# Tuning a nanobody against type III secretion protein Y

The nanobody covers a mostly helical surface of type III secretion protein Y, where aromatic and aliphatic side chains lie between patches of charged and polar residues.

Target sequence: MTEPLISPDKRDVLSVLAYLYIKFGYPHNAAELLVALDRLDSGSRWARHARCLALLRAGHCEEAVAEAGRILEHPLDDEGRFLMLQVRVKAYWKLGLRSEARACQRMVATLLTEVAVPGASRGRAV

Starting nanobody: EVQLVESGGGVVQPGGSLRLSCAASGFTFSDYWMSWVRQAPGKGPEWVSSITYSGSFTYYADSVKGRFTISRDNSKNTLYLQMNSLRPEDTALYYCAREDIPGFGIYSKSSQGTLVTVSS

The predicted pose of the binder on its target:
């Protein structure tokens, strides 16, 4: 078995760094780190999903729509689908594309009865 | 199919301890941060604790710091919550959740929950 490009402990550190970049308002740094992490941790879905949120928070709404769309083109569980549609709703509203936003909102409404989404509060560092 | 199955709930006296377990299947467990969330009767969900992919970092809500310990065993696909010095306000339905986006409090999958009741 070939050694992975990054050790499990270093993967933990990088994911915390990306979280901190997003939390403290450095979404461009977060986006670059998440691209690198996705390449090093091939097949990780969370890096692509987190990048969409980072792009949205950075005001890169057209890119957020495009990336969320690419993720939605492949099989995705209901929770991931809910998240990517929510990114698109918010990005389309910011772009002034109301018809597109409303279409995504209707898709979200269809999923709400099938998805358990706990509160959005975040944890604190130990 | 992605499944999270928790166990270990029950009735305990104030000051007591419980250990919750959450068995994961249908996905690569070590690729996700994991969390515990609780919901008291008549209230909304409250985040309790999170743990990174390999467990190098752990995070806790202020209300449980020093009393609760999150851990994971990736070889057994199992998440744990050790709850010590339990108080009546810890009474809630506890469930484990998979974080698709670490630290944002967004969970792609969660378990059904196990009831913890702290009362004399």

Every structure and binding change described here comes from computation, and none was checked by measurement. Numbering runs sequentially along each chain and follows no antibody scheme. Replacements are always in the binder, and each candidate is built on, and compared with, the best design so far.

1. Binder T52 hydrogen-bonds to target D12, while binder I101 rests against target H49, A50, L53 and L83. Hypothetically, would T52D + I101F make binding worse or better? Prediction: Worse, so the starting design stays. No reliable pose emerges. Aspartate may repel target D12, or phenylalanine may crowd the space that isoleucine fills, but the two effects cannot be separated.

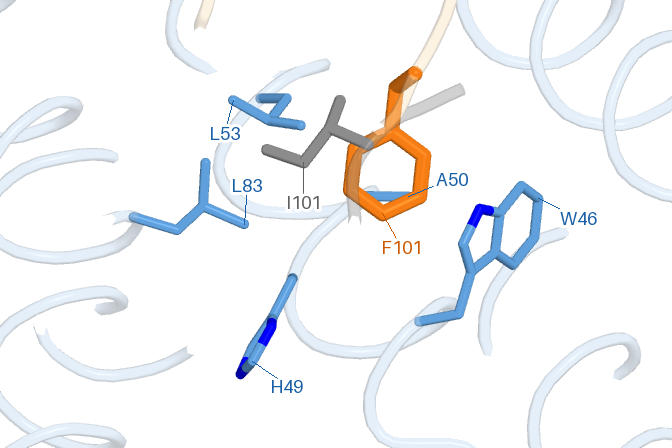
I101F beside target H49, A50, L53 and L83, with the old side chain gray, the new one orange and target residues blue. Dashes in these pictures mark polar contacts in a single prediction; the text goes by what most predictions agree on, which may be fewer bonds.

2. Binder W33 lies against target S15 and V16 and hydrogen-bonds to that serine. Which tag fits W33Q: better, worse or tie? Prediction: Worse, and tryptophan stays. The candidate's placement is uncertain. Glutamine can form hydrogen bonds too, but probably cannot cover the helix as the broad indole ring does.

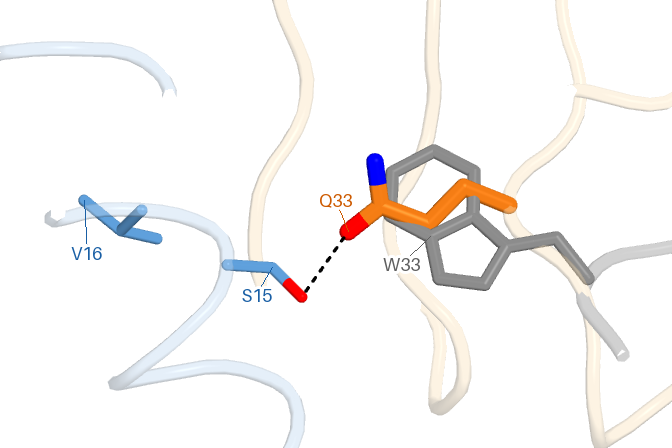
W33Q with target S15 and V16.

3. Say we engineer W33L + S108E into the binder, changing the tryptophan on target S15 and V16 and a serine that touches target E79. Gain, loss or no real change? Prediction: Loss, and neither is kept. There is no dependable pose to inspect. Removing the indole and placing an acid beside target E79 are both plausible costs.

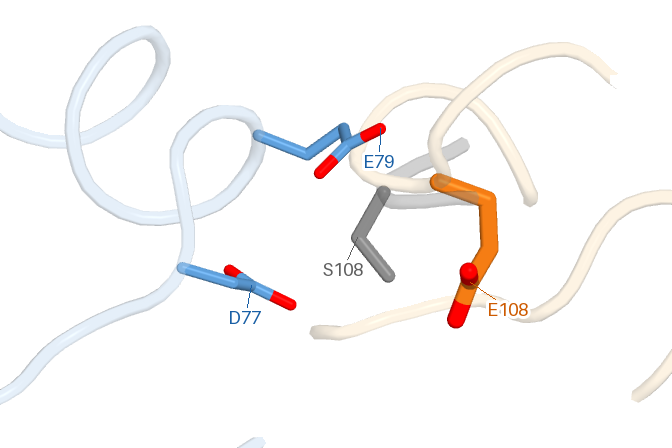
S108E near target D77 and E79, with the candidate laid onto the earlier design's pose.

4. Binder D100 only grazes target W46, H49 and G80. Should D100E be avoided? Prediction: No, it boosts binding and is carried forward. Glutamate forms a salt bridge with target R45, hydrogen-bonds to target H49 and packs against that histidine and target L83. One extra methylene apparently brings the same charge within reach of its partners.

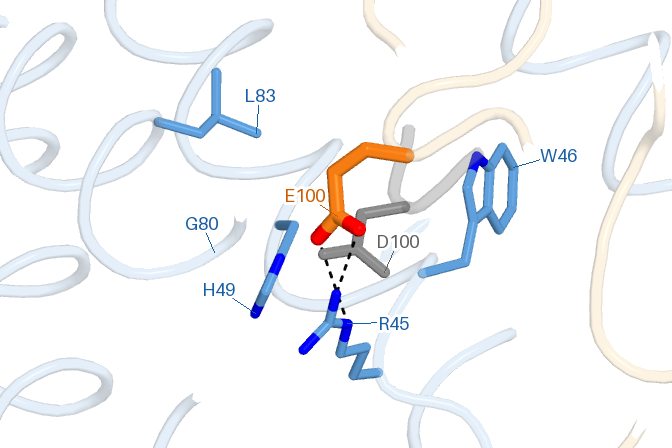
D100E among target R45, W46, H49, G80 and L83.

5. Binder F104 sits against target Y19, I22, L53 and R57. Would F104W make the nanobody worse at binding, or better? Prediction: Neither, so phenylalanine stays. Tryptophan meets target I22, L53 and R57 but no longer Y19. The larger ring seems to fit without adding anything useful.

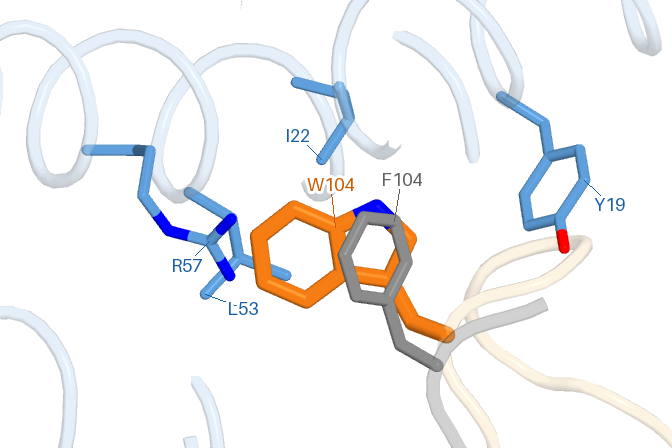
F104W with target Y19, I22, L53 and R57.

6. Binder D31 forms a salt bridge with target R11, and binder P102 leans on target W46. Is D31S + P102F better, worse or a tie? Prediction: Tie, and the pair is set aside. Serine gives up the salt bridge, while phenylalanine spreads over target A18, Y19, W46 and A50. Added packing may offset the lost charge pair, or both changes may matter little.

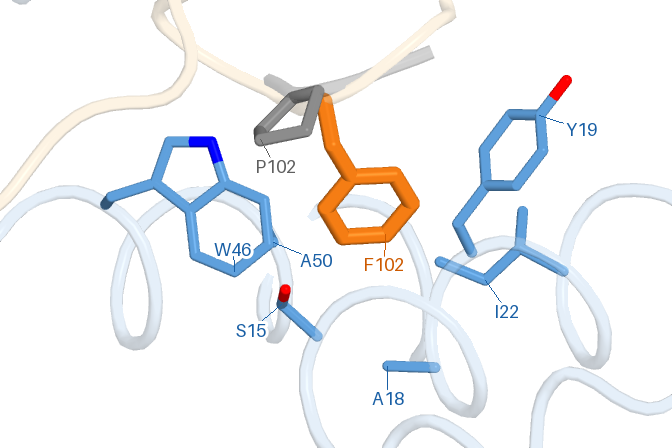
P102F among target A18, Y19, W46 and A50.

7. Suppose we make W33L alone, removing the ring that covers target S15 and V16. Gain, loss or no real change in binding? Prediction: A large loss, so tryptophan remains. The candidate finds no convincing pose. Together with the glutamine result, this suggests that the site needs the indole's combination of flat surface and hydrogen-bond donor.

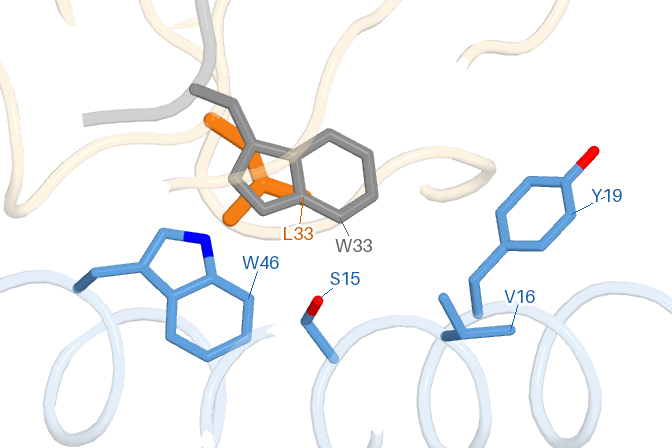
W33L near target S15, V16, Y19 and W46.

8. Binder Y53 lies across target R11, D12 and S15, with a backbone hydrogen bond to that aspartate, and binder I106 touches target L83. Should Y53K + I106L be avoided? Prediction: Yes, binding drops sharply, and both are discarded. The pose is unresolved. Lysine removes an aromatic ring and may repel target R11, though leucine could share the blame.

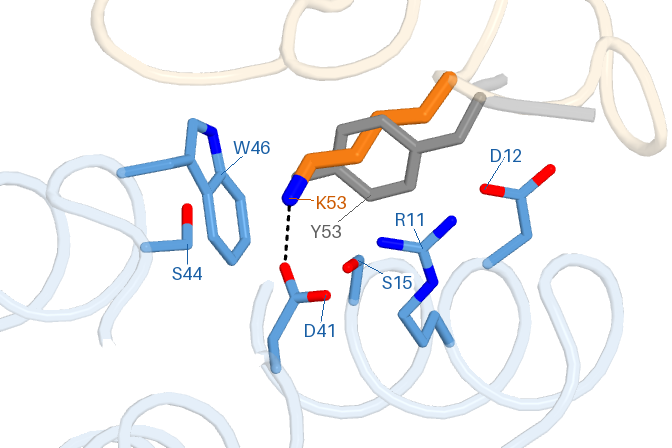
Y53K near target R11, D12, S15 and W46.

9. Binder P102 contacts target W46, and binder S108 contacts target E79. Would P102F + S108G make binding worse or better? Prediction: Better, and both are carried forward. Phenylalanine covers target S15, A18, Y19, W46 and A50, while glycine hardly reaches target E79. Binder E100 loses contact with target L83, and binder K109 loses a salt bridge with target E79. Wider packing or a freer backbone may outweigh those losses, but neither replacement is tested alone.

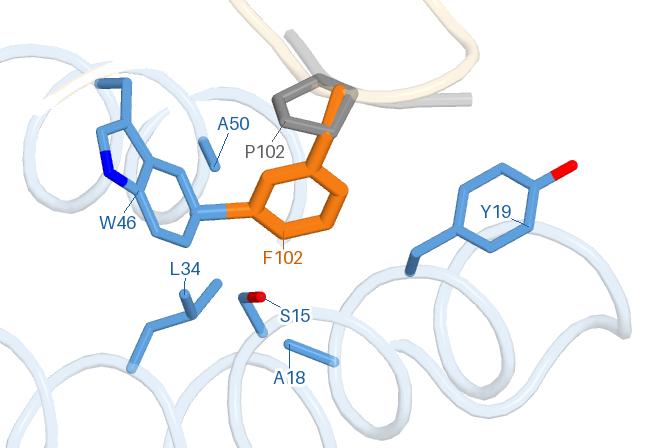
P102F with target S15, A18, Y19, W46 and A50.

10. Binder G105 just brushes target R124. How should G105A be tagged: better, worse or tie? Prediction: Better, making this the best design so far. Alanine settles against target A125, in a loop near the chain's end. Its methyl group may add a little packing or restrain the binder's own loop.

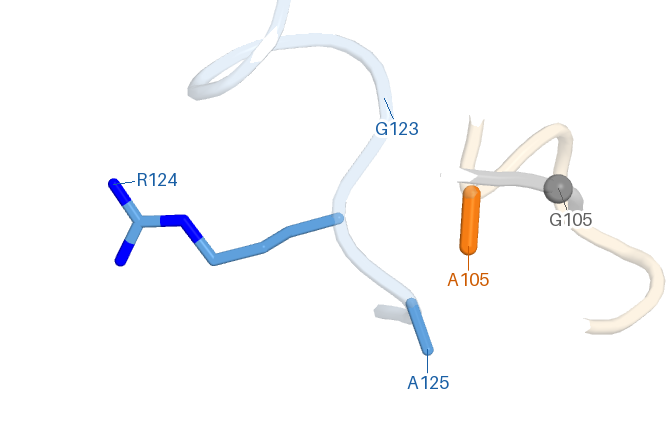
G105A beside target G123, R124 and A125.

11. Binder F102 now touches target A18, Y19, I22, W46 and A50, while binder I106 scarcely meets target A120. Say we introduce F102P + I106V: gain, loss or no real change? Prediction: Gain, and both are kept. The restored proline rests on target Y19 and W46, and valine meets target E79 and F82. A stiffer loop with a better-seated valine could explain this, although their shares are unknown.

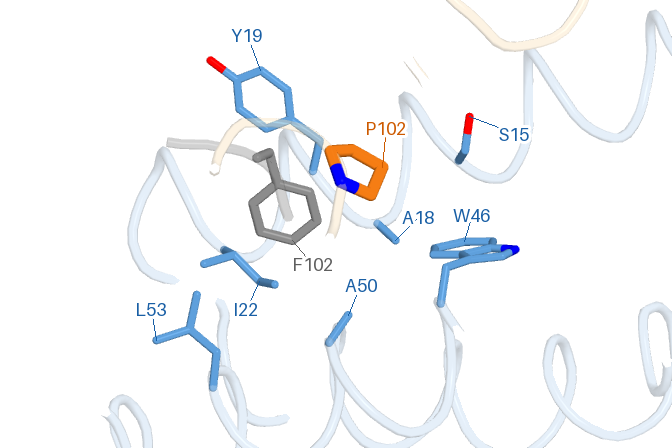
F102P among target A18, Y19, I22, W46 and A50.

12. Binder P102 sits on target Y19 and W46, and binder A105 now has no lasting target contact. Should P102L + A105V be avoided? Prediction: Yes, binding falls steeply, so neither is kept. The pose moves: leucine meets target Y19, I22 and L53 but leaves W46, and binder E100 loses contact with target E79. Valine finds no steady partner. Either replacement may have reshaped the loop.

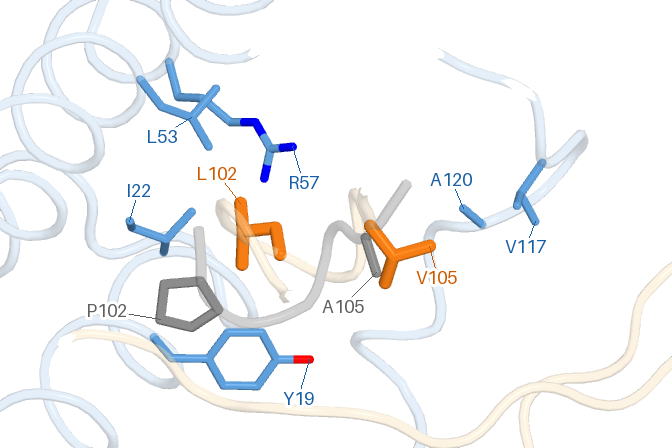
P102L + A105V near target Y19, I22, L53 and V117, with the old binder laid onto the new pose.

13. Hypothetically, would P102I alone, replacing the proline on target Y19 and W46, weaken binding or strengthen it? Prediction: Weaken it greatly, so proline stays. Isoleucine touches the same residues, so local contacts do not explain the result. Elsewhere, binder Y32 gains packing against target R45, and binder D31 approaches the like-charged target D41. Proline may support a loop shape that isoleucine disturbs. Bulk alone is an unlikely cause, since phenylalanine fits in earlier candidates.

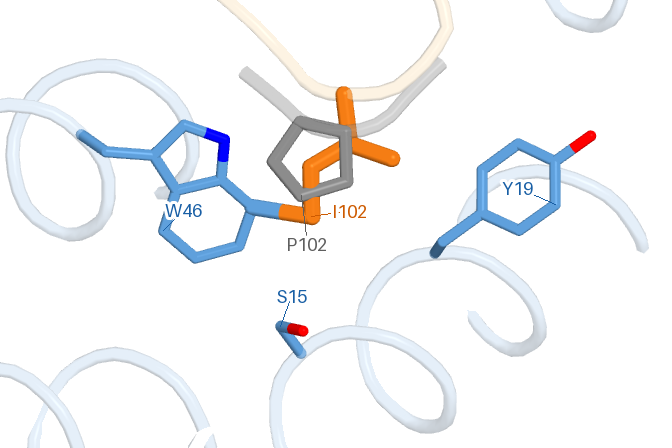
P102I with target S15, Y19 and W46.

14. Binder Y53 packs against target R11, D12, S15 and W46, with hydrogen bonds to the aspartate and the tryptophan. Does Y53D come out better, worse or tied? Prediction: Far worse, and tyrosine is retained. No trustworthy pose results. Aspartate probably sacrifices the ring's packing and repels target D12. Candidates with either charge here lose, which points to the ring's importance.

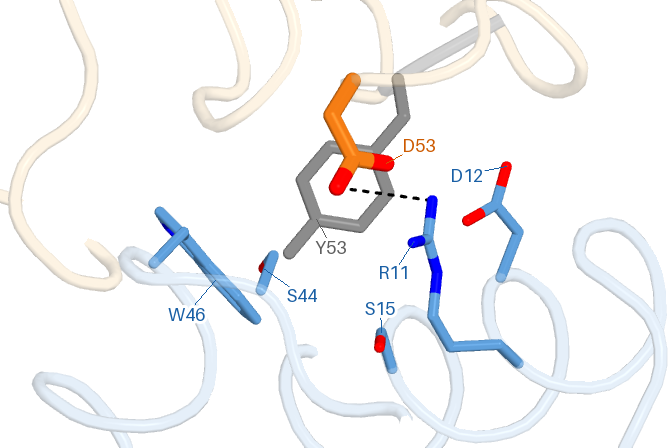
Y53D near target R11, D12, S15 and W46.

15. Binder S54 touches target P8 and makes both side-chain and backbone hydrogen bonds with target D12. If we build in S54D, is there a gain, a loss or no real change? Prediction: A large loss, so serine stays. The proline contact and backbone bond survive, but the side-chain bond goes, the pose shifts, and binder S56 loses its hydrogen bond to target D9. The likely cause is swapping a hydroxyl donor for a negative charge beside the target's aspartates.

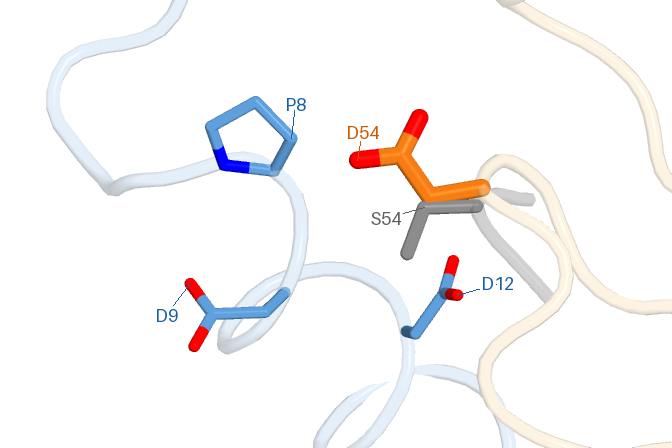
S54D beside target P8, D9 and D12.

16. In the best design so far, binder F104 rests against target A125. Should F104Y be avoided? Prediction: Not necessarily; it is neutral, and is not carried forward. Tyrosine meets target L83 instead. As with tryptophan, the position appears to accept another aromatic ring without benefit.

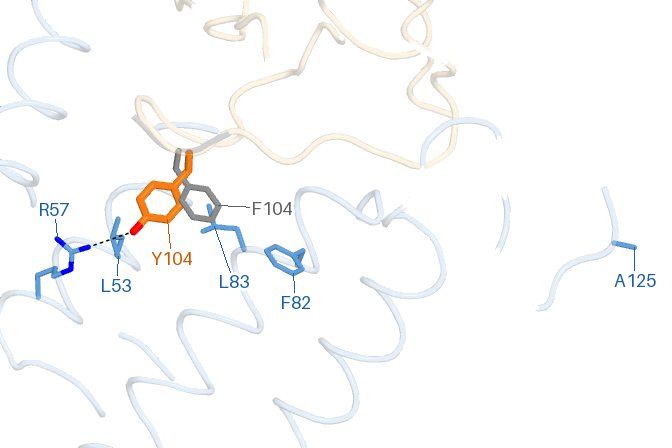
F104Y with target L53, R57, F82, L83 and A125.

The best design overall carries D100E + G105A + I106V + S108G. It is predicted to bind far better than the starting nanobody, with moderate confidence in the modelled interface.

Final nanobody: EVQLVESGGGVVQPGGSLRLSCAASGFTFSDYWMSWVRQAPGKGPEWVSSITYSGSFTYYADSVKGRFTISRDNSKNTLYLQMNSLRPEDTALYYCAREEIPGFAVYGKSSQGTLVTVSS

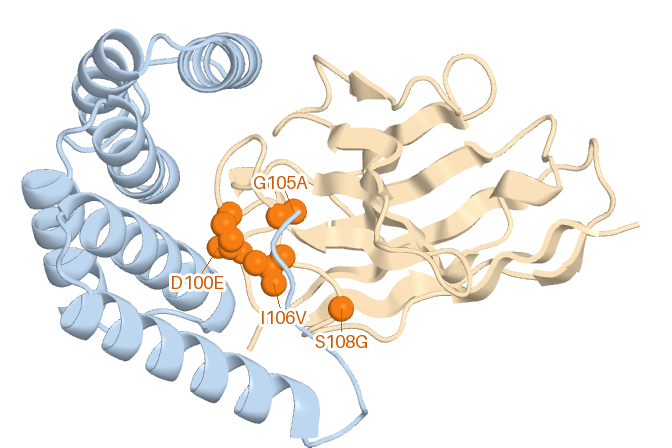
The whole final complex, with the target pale blue, the binder pale orange and side chains that differ from the start as orange spheres.

What does this target want from a binder? Around target D9 and D12, the predictions favor small hydroxyl side chains, as at binder T52, S54 and S56. Along the same helix they favor aromatic rings that can hydrogen-bond, at binder W33 and Y53. In the binder's long loop they favor glutamate at 100 to reach target R45, isoleucine at 101 against target L53 and L83, proline at 102 against target Y19 and W46, and alanine over glycine at 105. Binder V106 and G108 are supported only as parts of paired replacements, while position 104 accepts phenylalanine, tyrosine or tryptophan.

The predictions argue against acids facing target D12, against giving up the rings at binder positions 33 and 53, and against isoleucine, and possibly leucine, at binder position 102.